# Mutating a minibinder against Panacibacter methylglyoxal synthase

The target is methylglyoxal synthase from Panacibacter.

Target sequence: MEKGNMTTVKRIAITAQEHKKTELIEWSYFKREALAKHQLIATGTTADIIEGTVDVPVQKILSGAVGGYTQLATMIEEGKIDALIFFSDAMKDSFNNSDIRKLLELAISHNIIVCCNRTTADYVMDSILMNESYTPEGPAYIPASKKGALTAVAEDEIKLAV

Starting binder: SNITVAEYFEEEIKLLEEHIANGKTSKETKKEAKKLLKEVKKGLKKGLKEGNSEENKKGVREAFKKLYKVLRDNPPIMLRLIRLFLFWAEQNQ

Predicted starting complex, target first:
């Protein structure tokens, strides 16, 4: 798995499930000064509101229900997203939605910033690291089909990825 | 029901008008906000009466975006605007 450097300007995807949409948008209003320093991507109606409240261009993609989560997943695969802010209703509902499951799996495996609730998003947006260059480190996602091949050869490489 | 949705819109618009009038914003900002809120009110009423054309939906969205810009430094008003817009969007998909 290749890891890309994050510049001082982060590419931040912002989306929520229906029951968390109000909380997400209110949160984005309160964090508008921090968010304005970055490049923002948002789904559907959320993009329109954030563009007005944060007063910076927001890349608008489809609503999550009609392909927006798939668009985000593709962007993550292509290394175009540094942070995913995704306020989720419940993990079971997320798991039952294949687009959401794929999105979260890709965010985790690409080791990008992931915030699934307000508390985490508050801490992340107030972190000095959000305004600095950063090289993500940590364990790479290894598909189960490849674990056997990596045991004898790559253990030192896995240790160094702390 | 339409009566319930219509009453919600009327009440929220009234509260917004009062908060704008009593807020700490400049006279110029208050005048612009009142104008934009009147555009929102007109668009909401038209949608309830005649159904929401794509042109009407676009006009309402643009009026809200402009309102957000002129009132962004007033959190109580902004939160009400955000909630009103989200409620309206829910009615229109």

Every structure and outcome here is computed, and nothing rests on measured binding.

## Design 1: Leu79 to Ile, Ile82 to Val

Both mutations are in the binder's fourth helix, where Leu79 rests against target Glu26 and Phe30, and Ile82 against Ile25 and Tyr29. This variant is predicted to bind less tightly than the baseline, which for now is the starting binder.

No reliable bound arrangement emerges. The altered branching at 79 or the shorter side chain at 82 could each spoil the fit.

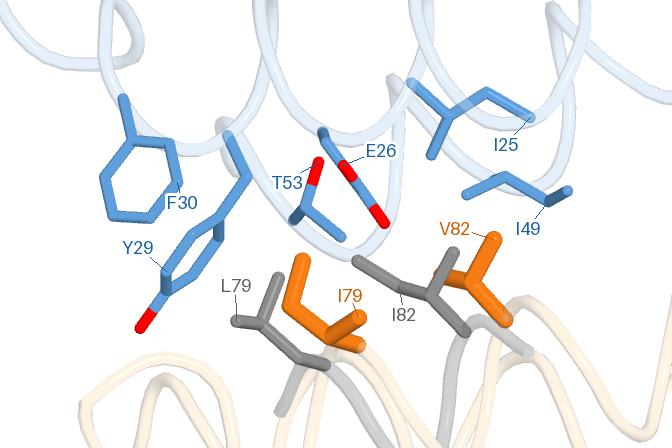
Leu79 to Ile and Ile82 to Val near target Ile25, Glu26, Tyr29 and Phe30, with old side chains gray, new ones orange and target residues blue. Here and below, any dashes link polar atoms that lie close in one sampled model; the discussion ignores those that don't recur across predictions.

## Design 2: Met78 to Glu, Leu79 to Lys

Binder Met78 lies against target Tyr29 and Thr53, and Leu79 against Glu26 and Phe30. Predicted affinity goes down sharply.

The model cannot place this binder with confidence. Burying charges against an aromatic patch is probably costly, though either mutation could be responsible.

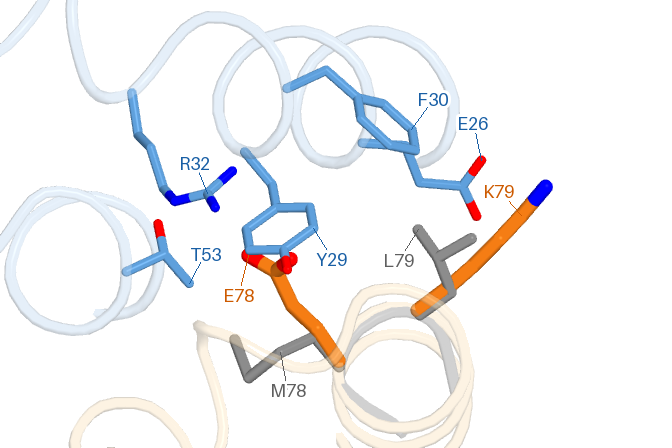
Met78 to Glu and Leu79 to Lys, laid onto the earlier pose, near target Glu26, Tyr29, Phe30 and Thr53.

## Design 3: Pro75 to Phe

Pro75, early in the binder's fourth helix, touches target Tyr29. With the baseline as reference, modelled affinity decreases.

The binding position becomes uncertain. A phenyl ring may be too bulky for this spot.

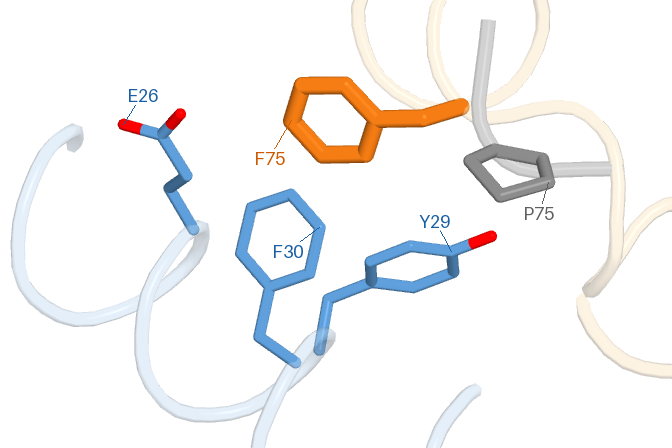
Pro75 to Phe beside target Glu26, Tyr29 and Phe30.

## Design 4: Pro75 to Ala, Arg83 to Tyr

Binder Pro75 contacts target Tyr29, while Arg83 forms a salt bridge with Glu26. The variant is predicted to bind about as tightly as the baseline, which stays in place.

Ala75 touches Tyr29 and Phe30, and Tyr83 lies along Thr22 and Glu26, hydrogen bonding to the latter. A small residue seems acceptable at 75, and tyrosine's contacts may substitute for the salt bridge.

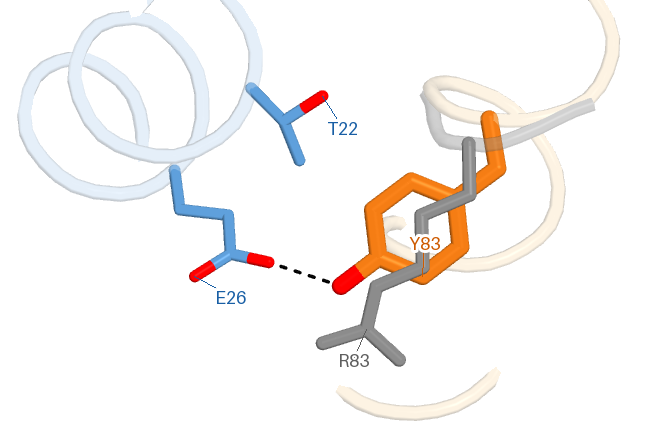
Arg83 to Tyr with target Thr22 and Glu26.

## Design 5: Pro75 to Leu, Arg83 to Lys

The same binder residues change, Pro75 against target Tyr29 and Arg83 paired with Glu26. Predicted affinity falls steeply.

There is no trustworthy complex to inspect. Lysine keeps the charge, so crowding by leucine is my first suspect, but this pair cannot settle it.

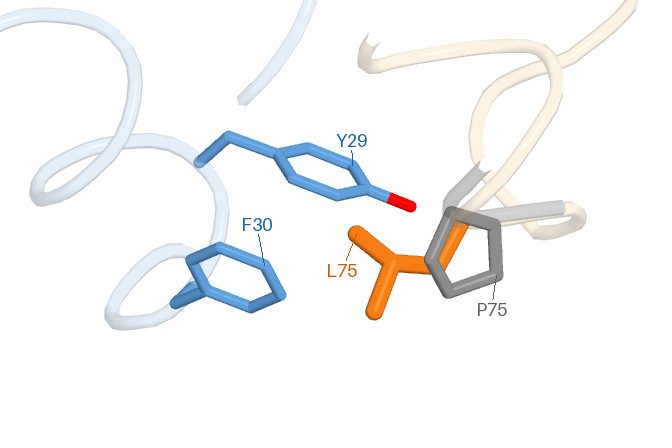
Pro75 to Leu, laid onto the earlier pose, beside target Tyr29 and Phe30.

## Design 6: Arg83 to Lys

This time only binder Arg83, the partner of target Glu26, changes. Relative to the baseline, computed affinity is roughly maintained, and the mutation is not kept.

Lys83 only grazes Glu26, so the salt bridge looks dispensable. That also points to Leu75 as the problem in design 5.

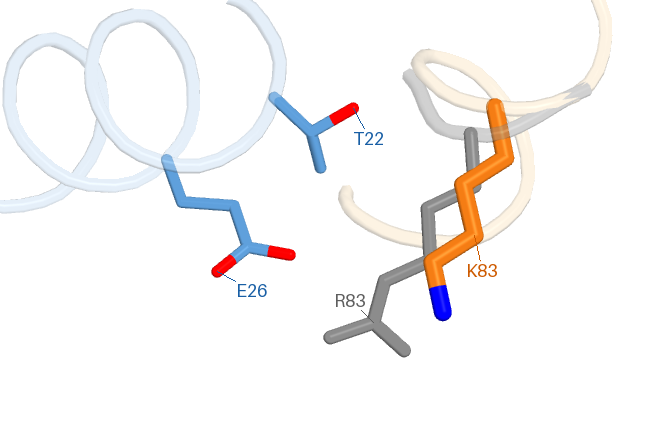
Arg83 to Lys near target Thr22 and Glu26.

## Design 7: Ile82 to Phe, Arg83 to His

Binder Ile82 sits against target Ile25 and Tyr29, and Arg83 pairs with Glu26. This variant is expected to bind about as tightly as the baseline, which is retained.

Phe82 additionally reaches Ile49 and Thr53, while His83 just brushes Thr22 and Glu26. Binder Arg72 picks up Asp55, but Leu79 loses Phe30. There appears to be room for a ring at 82, with gains and losses perhaps cancelling.

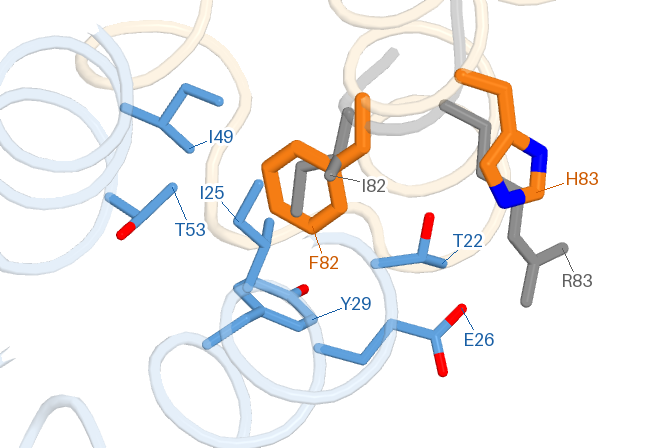
Ile82 to Phe and Arg83 to His among target Thr22, Ile25, Glu26, Tyr29, Ile49 and Thr53.

## Design 8: Asn22 to Gln, Phe85 to Asn

Asn22, in the binder's first helix, has no lasting target contact, while Phe85 in the fourth leans on target Ile49. Predicted affinity goes up substantially, and both mutations enter the new baseline.

Gln22 stays clear of the target, and Asn85 still touches Ile49. Binder Arg61 now meets Asp48, and Tyr68 leaves Ile49. A smaller residue at 85 may let the helices settle better, but neither mutation is tested alone, so the credit cannot be assigned.

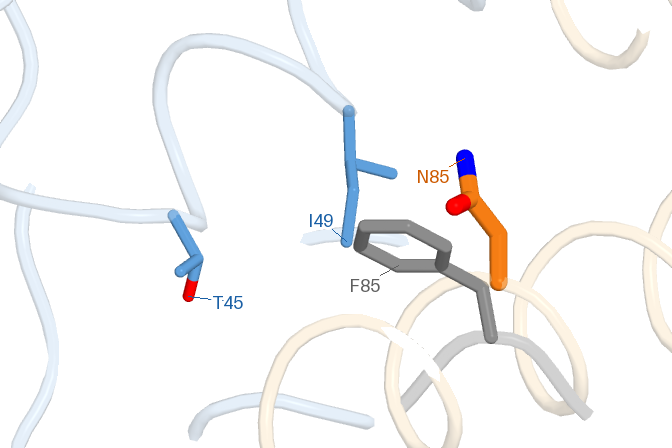
Phe85 to Asn near target Thr45 and Ile49.

## Design 9: Lys65 to Glu, Glu90 to Leu

Lys65, in the binder's third helix, makes a salt bridge with target Glu51, whereas Glu90 sits near the like-charged Glu18. Against the new baseline, modelled affinity decreases.

Glu65 now faces a like charge in Glu51, and binder Lys69 loses its salt bridge to Asp55. Leu90 only skims Glu18, Lys21 and Thr45. The lost charge pairs plausibly outweigh any relief at 90.

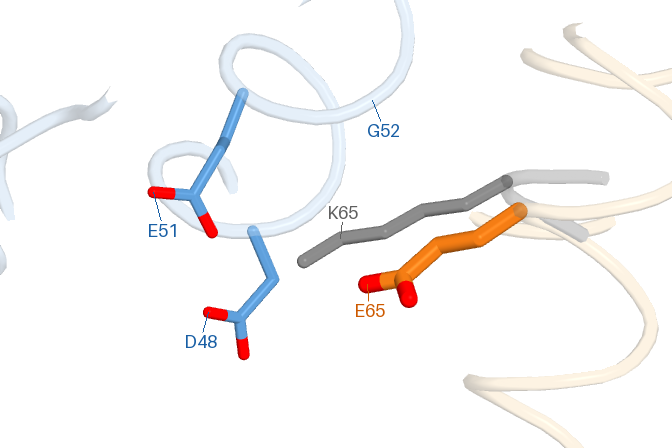
Lys65 to Glu near target Asp48, Glu51 and Gly52.

## Design 10: Asp73 to Leu

Asp73, in the loop before the binder's fourth helix, makes only glancing contact with target Arg32. The variant is expected to bind far less tightly than the baseline.

The binder shifts position, and Leu73 finds no stable partner. So slight a contact hardly explains this, though aspartate may support the loop's shape or favor the nearby positive charge.

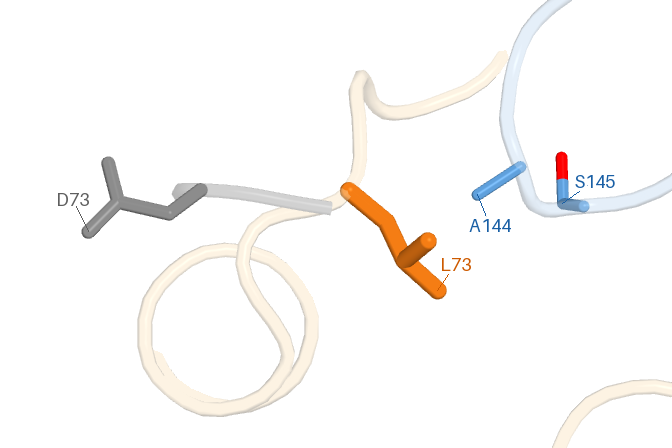
Asp73 to Leu, with the old binder laid onto the new pose, near target Ala144 and Ser145.

## Design 11: Ala89 to Met

Ala89, late in the binder's fourth helix, touches target Thr45. Predicted affinity stays about the same, so alanine remains.

Met89 extends to Ile49 as well, and binder Arg72 gains a backbone hydrogen bond with Arg32, but Lys65 packs less against Glu51. This edge apparently accommodates bulk without rewarding it.

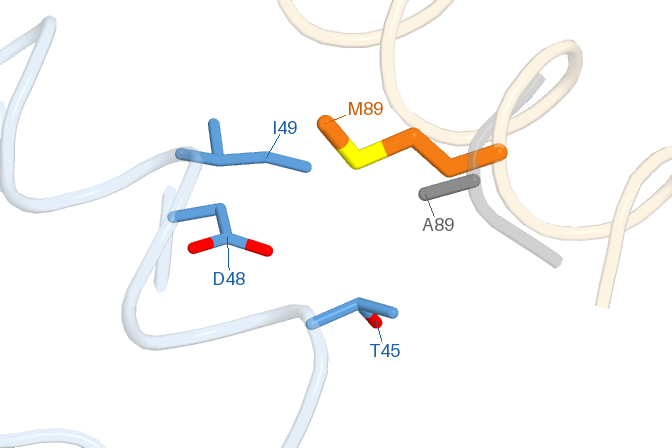
Ala89 to Met near target Thr45, Asp48 and Ile49.

## Design 12: Met78 to Leu, Asn85 to Tyr

In the baseline, binder Met78 touches target Tyr29 and Asn85 touches Ile49. Computed affinity drops far below the baseline's.

Leu78 adds Thr53 and Tyr85 adds Thr45. Binder Tyr68 returns to Ile49 and Arg61 leaves Asp48, undoing the shifts of design 8, while Leu79 loses Phe30. That suggests a ring at 85 is unwelcome, although Leu78 may share the blame.

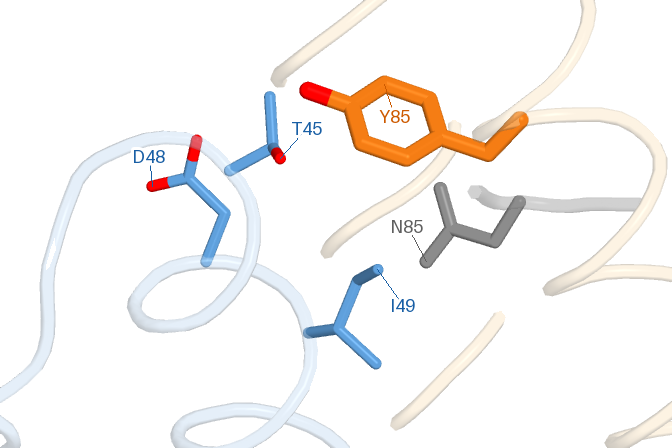
Asn85 to Tyr near target Thr45, Asp48 and Ile49.

## Design 13: Met78 to His

Binder Met78, lying against target Tyr29, now changes alone. This variant is predicted to bind less tightly than the baseline.

His78 touches Tyr29 and Thr53, but binder Tyr68 and Ile82 both lose Thr53. A rigid polar ring may displace neighbors that flexible methionine accommodates.

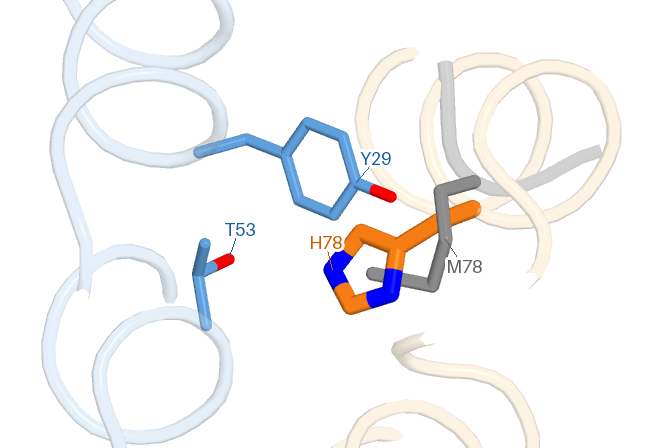
Met78 to His with target Tyr29 and Thr53.

## Design 14: Arg72 to Asn, Leu79 to Glu

Arg72, in the binder's loop, makes a backbone hydrogen bond with target Tyr29 and lies near the like-charged Arg32. Leu79 rests on Glu26 and Phe30. Predicted affinity goes down by a wide margin.

Asn72 keeps the hydrogen bond, but Glu79 loses Phe30 and puts a negative charge against Glu26. The salt bridge from binder Lys65 to Glu51 also disappears. Glu79 is the likelier culprit, though losing arginine's reach could matter too.

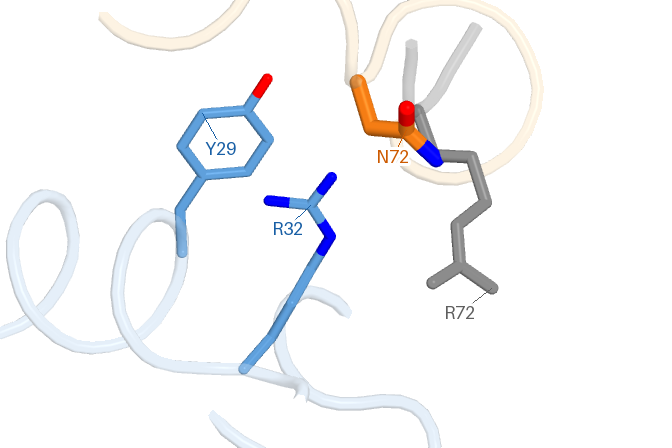
Arg72 to Asn near target Tyr29 and Arg32.

## Design 15: Tyr68 to Met

Tyr68, in the binder's third helix, lies over target Gly52 and Thr53. Compared with the baseline, modelled affinity increases, and Met68 is carried forward.

Methionine covers the same residues. Binder Lys69 now packs against Asp55, while Arg72 meets Arg32 and hydrogen bonds to the Gly52 backbone. Glycine leaves the target helix's backbone exposed, and a slimmer side chain probably lets the binder approach it more closely.

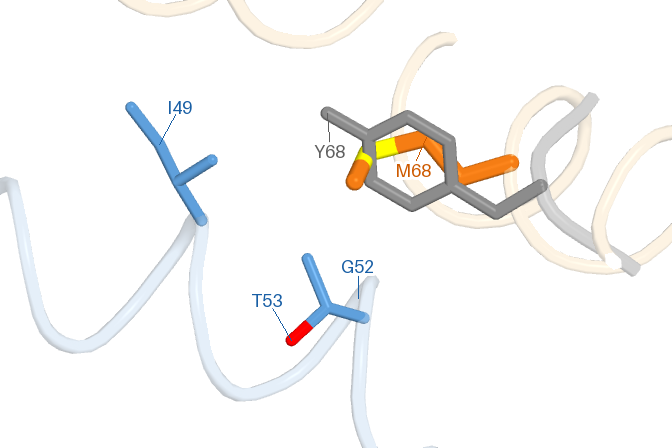
Tyr68 to Met near target Ile49, Gly52 and Thr53.

## Design 16: Lys30 to Arg

Lys30, in the binder's second helix, has no persistent contact with the target. The variant is predicted to bind about as tightly as the baseline, so lysine stays.

Arg30 makes no regular contact either, as expected for a conservative swap away from the interface.

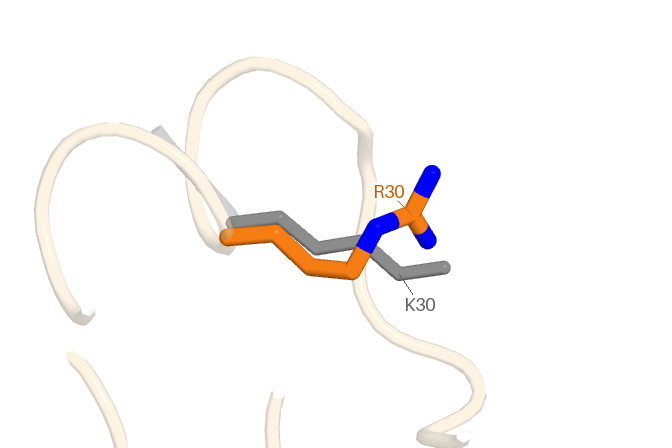
Lys30 to Arg, with no target residue close enough to draw.

## What the predictions favor

The best binder overall is design 15, carrying Asn22 to Gln, Tyr68 to Met and Phe85 to Asn. Its interface is modelled with confidence, and its predicted affinity is far above that of the starting binder.

Final binder: SNITVAEYFEEEIKLLEEHIAQGKTSKETKKEAKKLLKEVKKGLKKGLKEGNSEENKKGVREAFKKLMKVLRDNPPIMLRLIRLNLFWAEQNQ

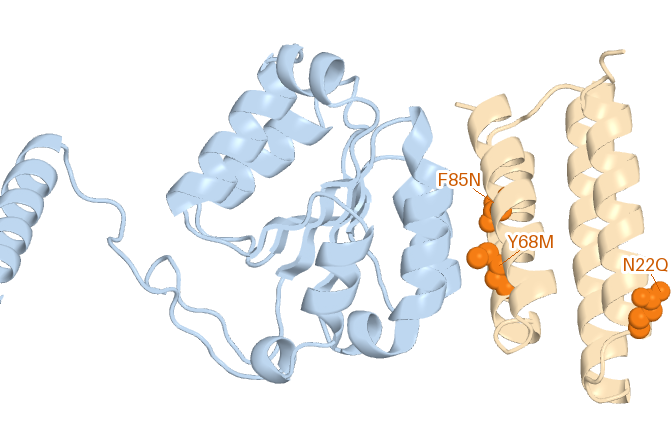
The whole final complex, with the target pale blue, the binder pale orange and side chains that differ from the start as orange spheres.

The predictions favor a nonpolar core of binder Met78, Leu79, Ile82 and Leu86 over target Ile25, Tyr29, Phe30 and Ile49. Every design that replaces Met78 or Leu79 fares worse, although most change another residue too. Beside this core, they favor a compact residue at 75, flexible methionine at 68 and, less certainly, small polar asparagine at 85.

Around the edge, the modelled interface relies on binder Lys65 pairing with target Glu51, and Lys69 and Arg72 with Asp55. Arg72 also hydrogen bonds to the backbone of Gly52 and Thr53. Binder positions 83 and 89 look forgiving.

The changes to avoid, by these predictions, are bulk at 75, charges at 78 or 79, acids facing target Glu26 or Glu51, leucine in place of Asp73, and probably an aromatic ring at 85. Extra contact by a bigger side chain is no guarantee of better predicted binding, so check what its neighbors gain or lose.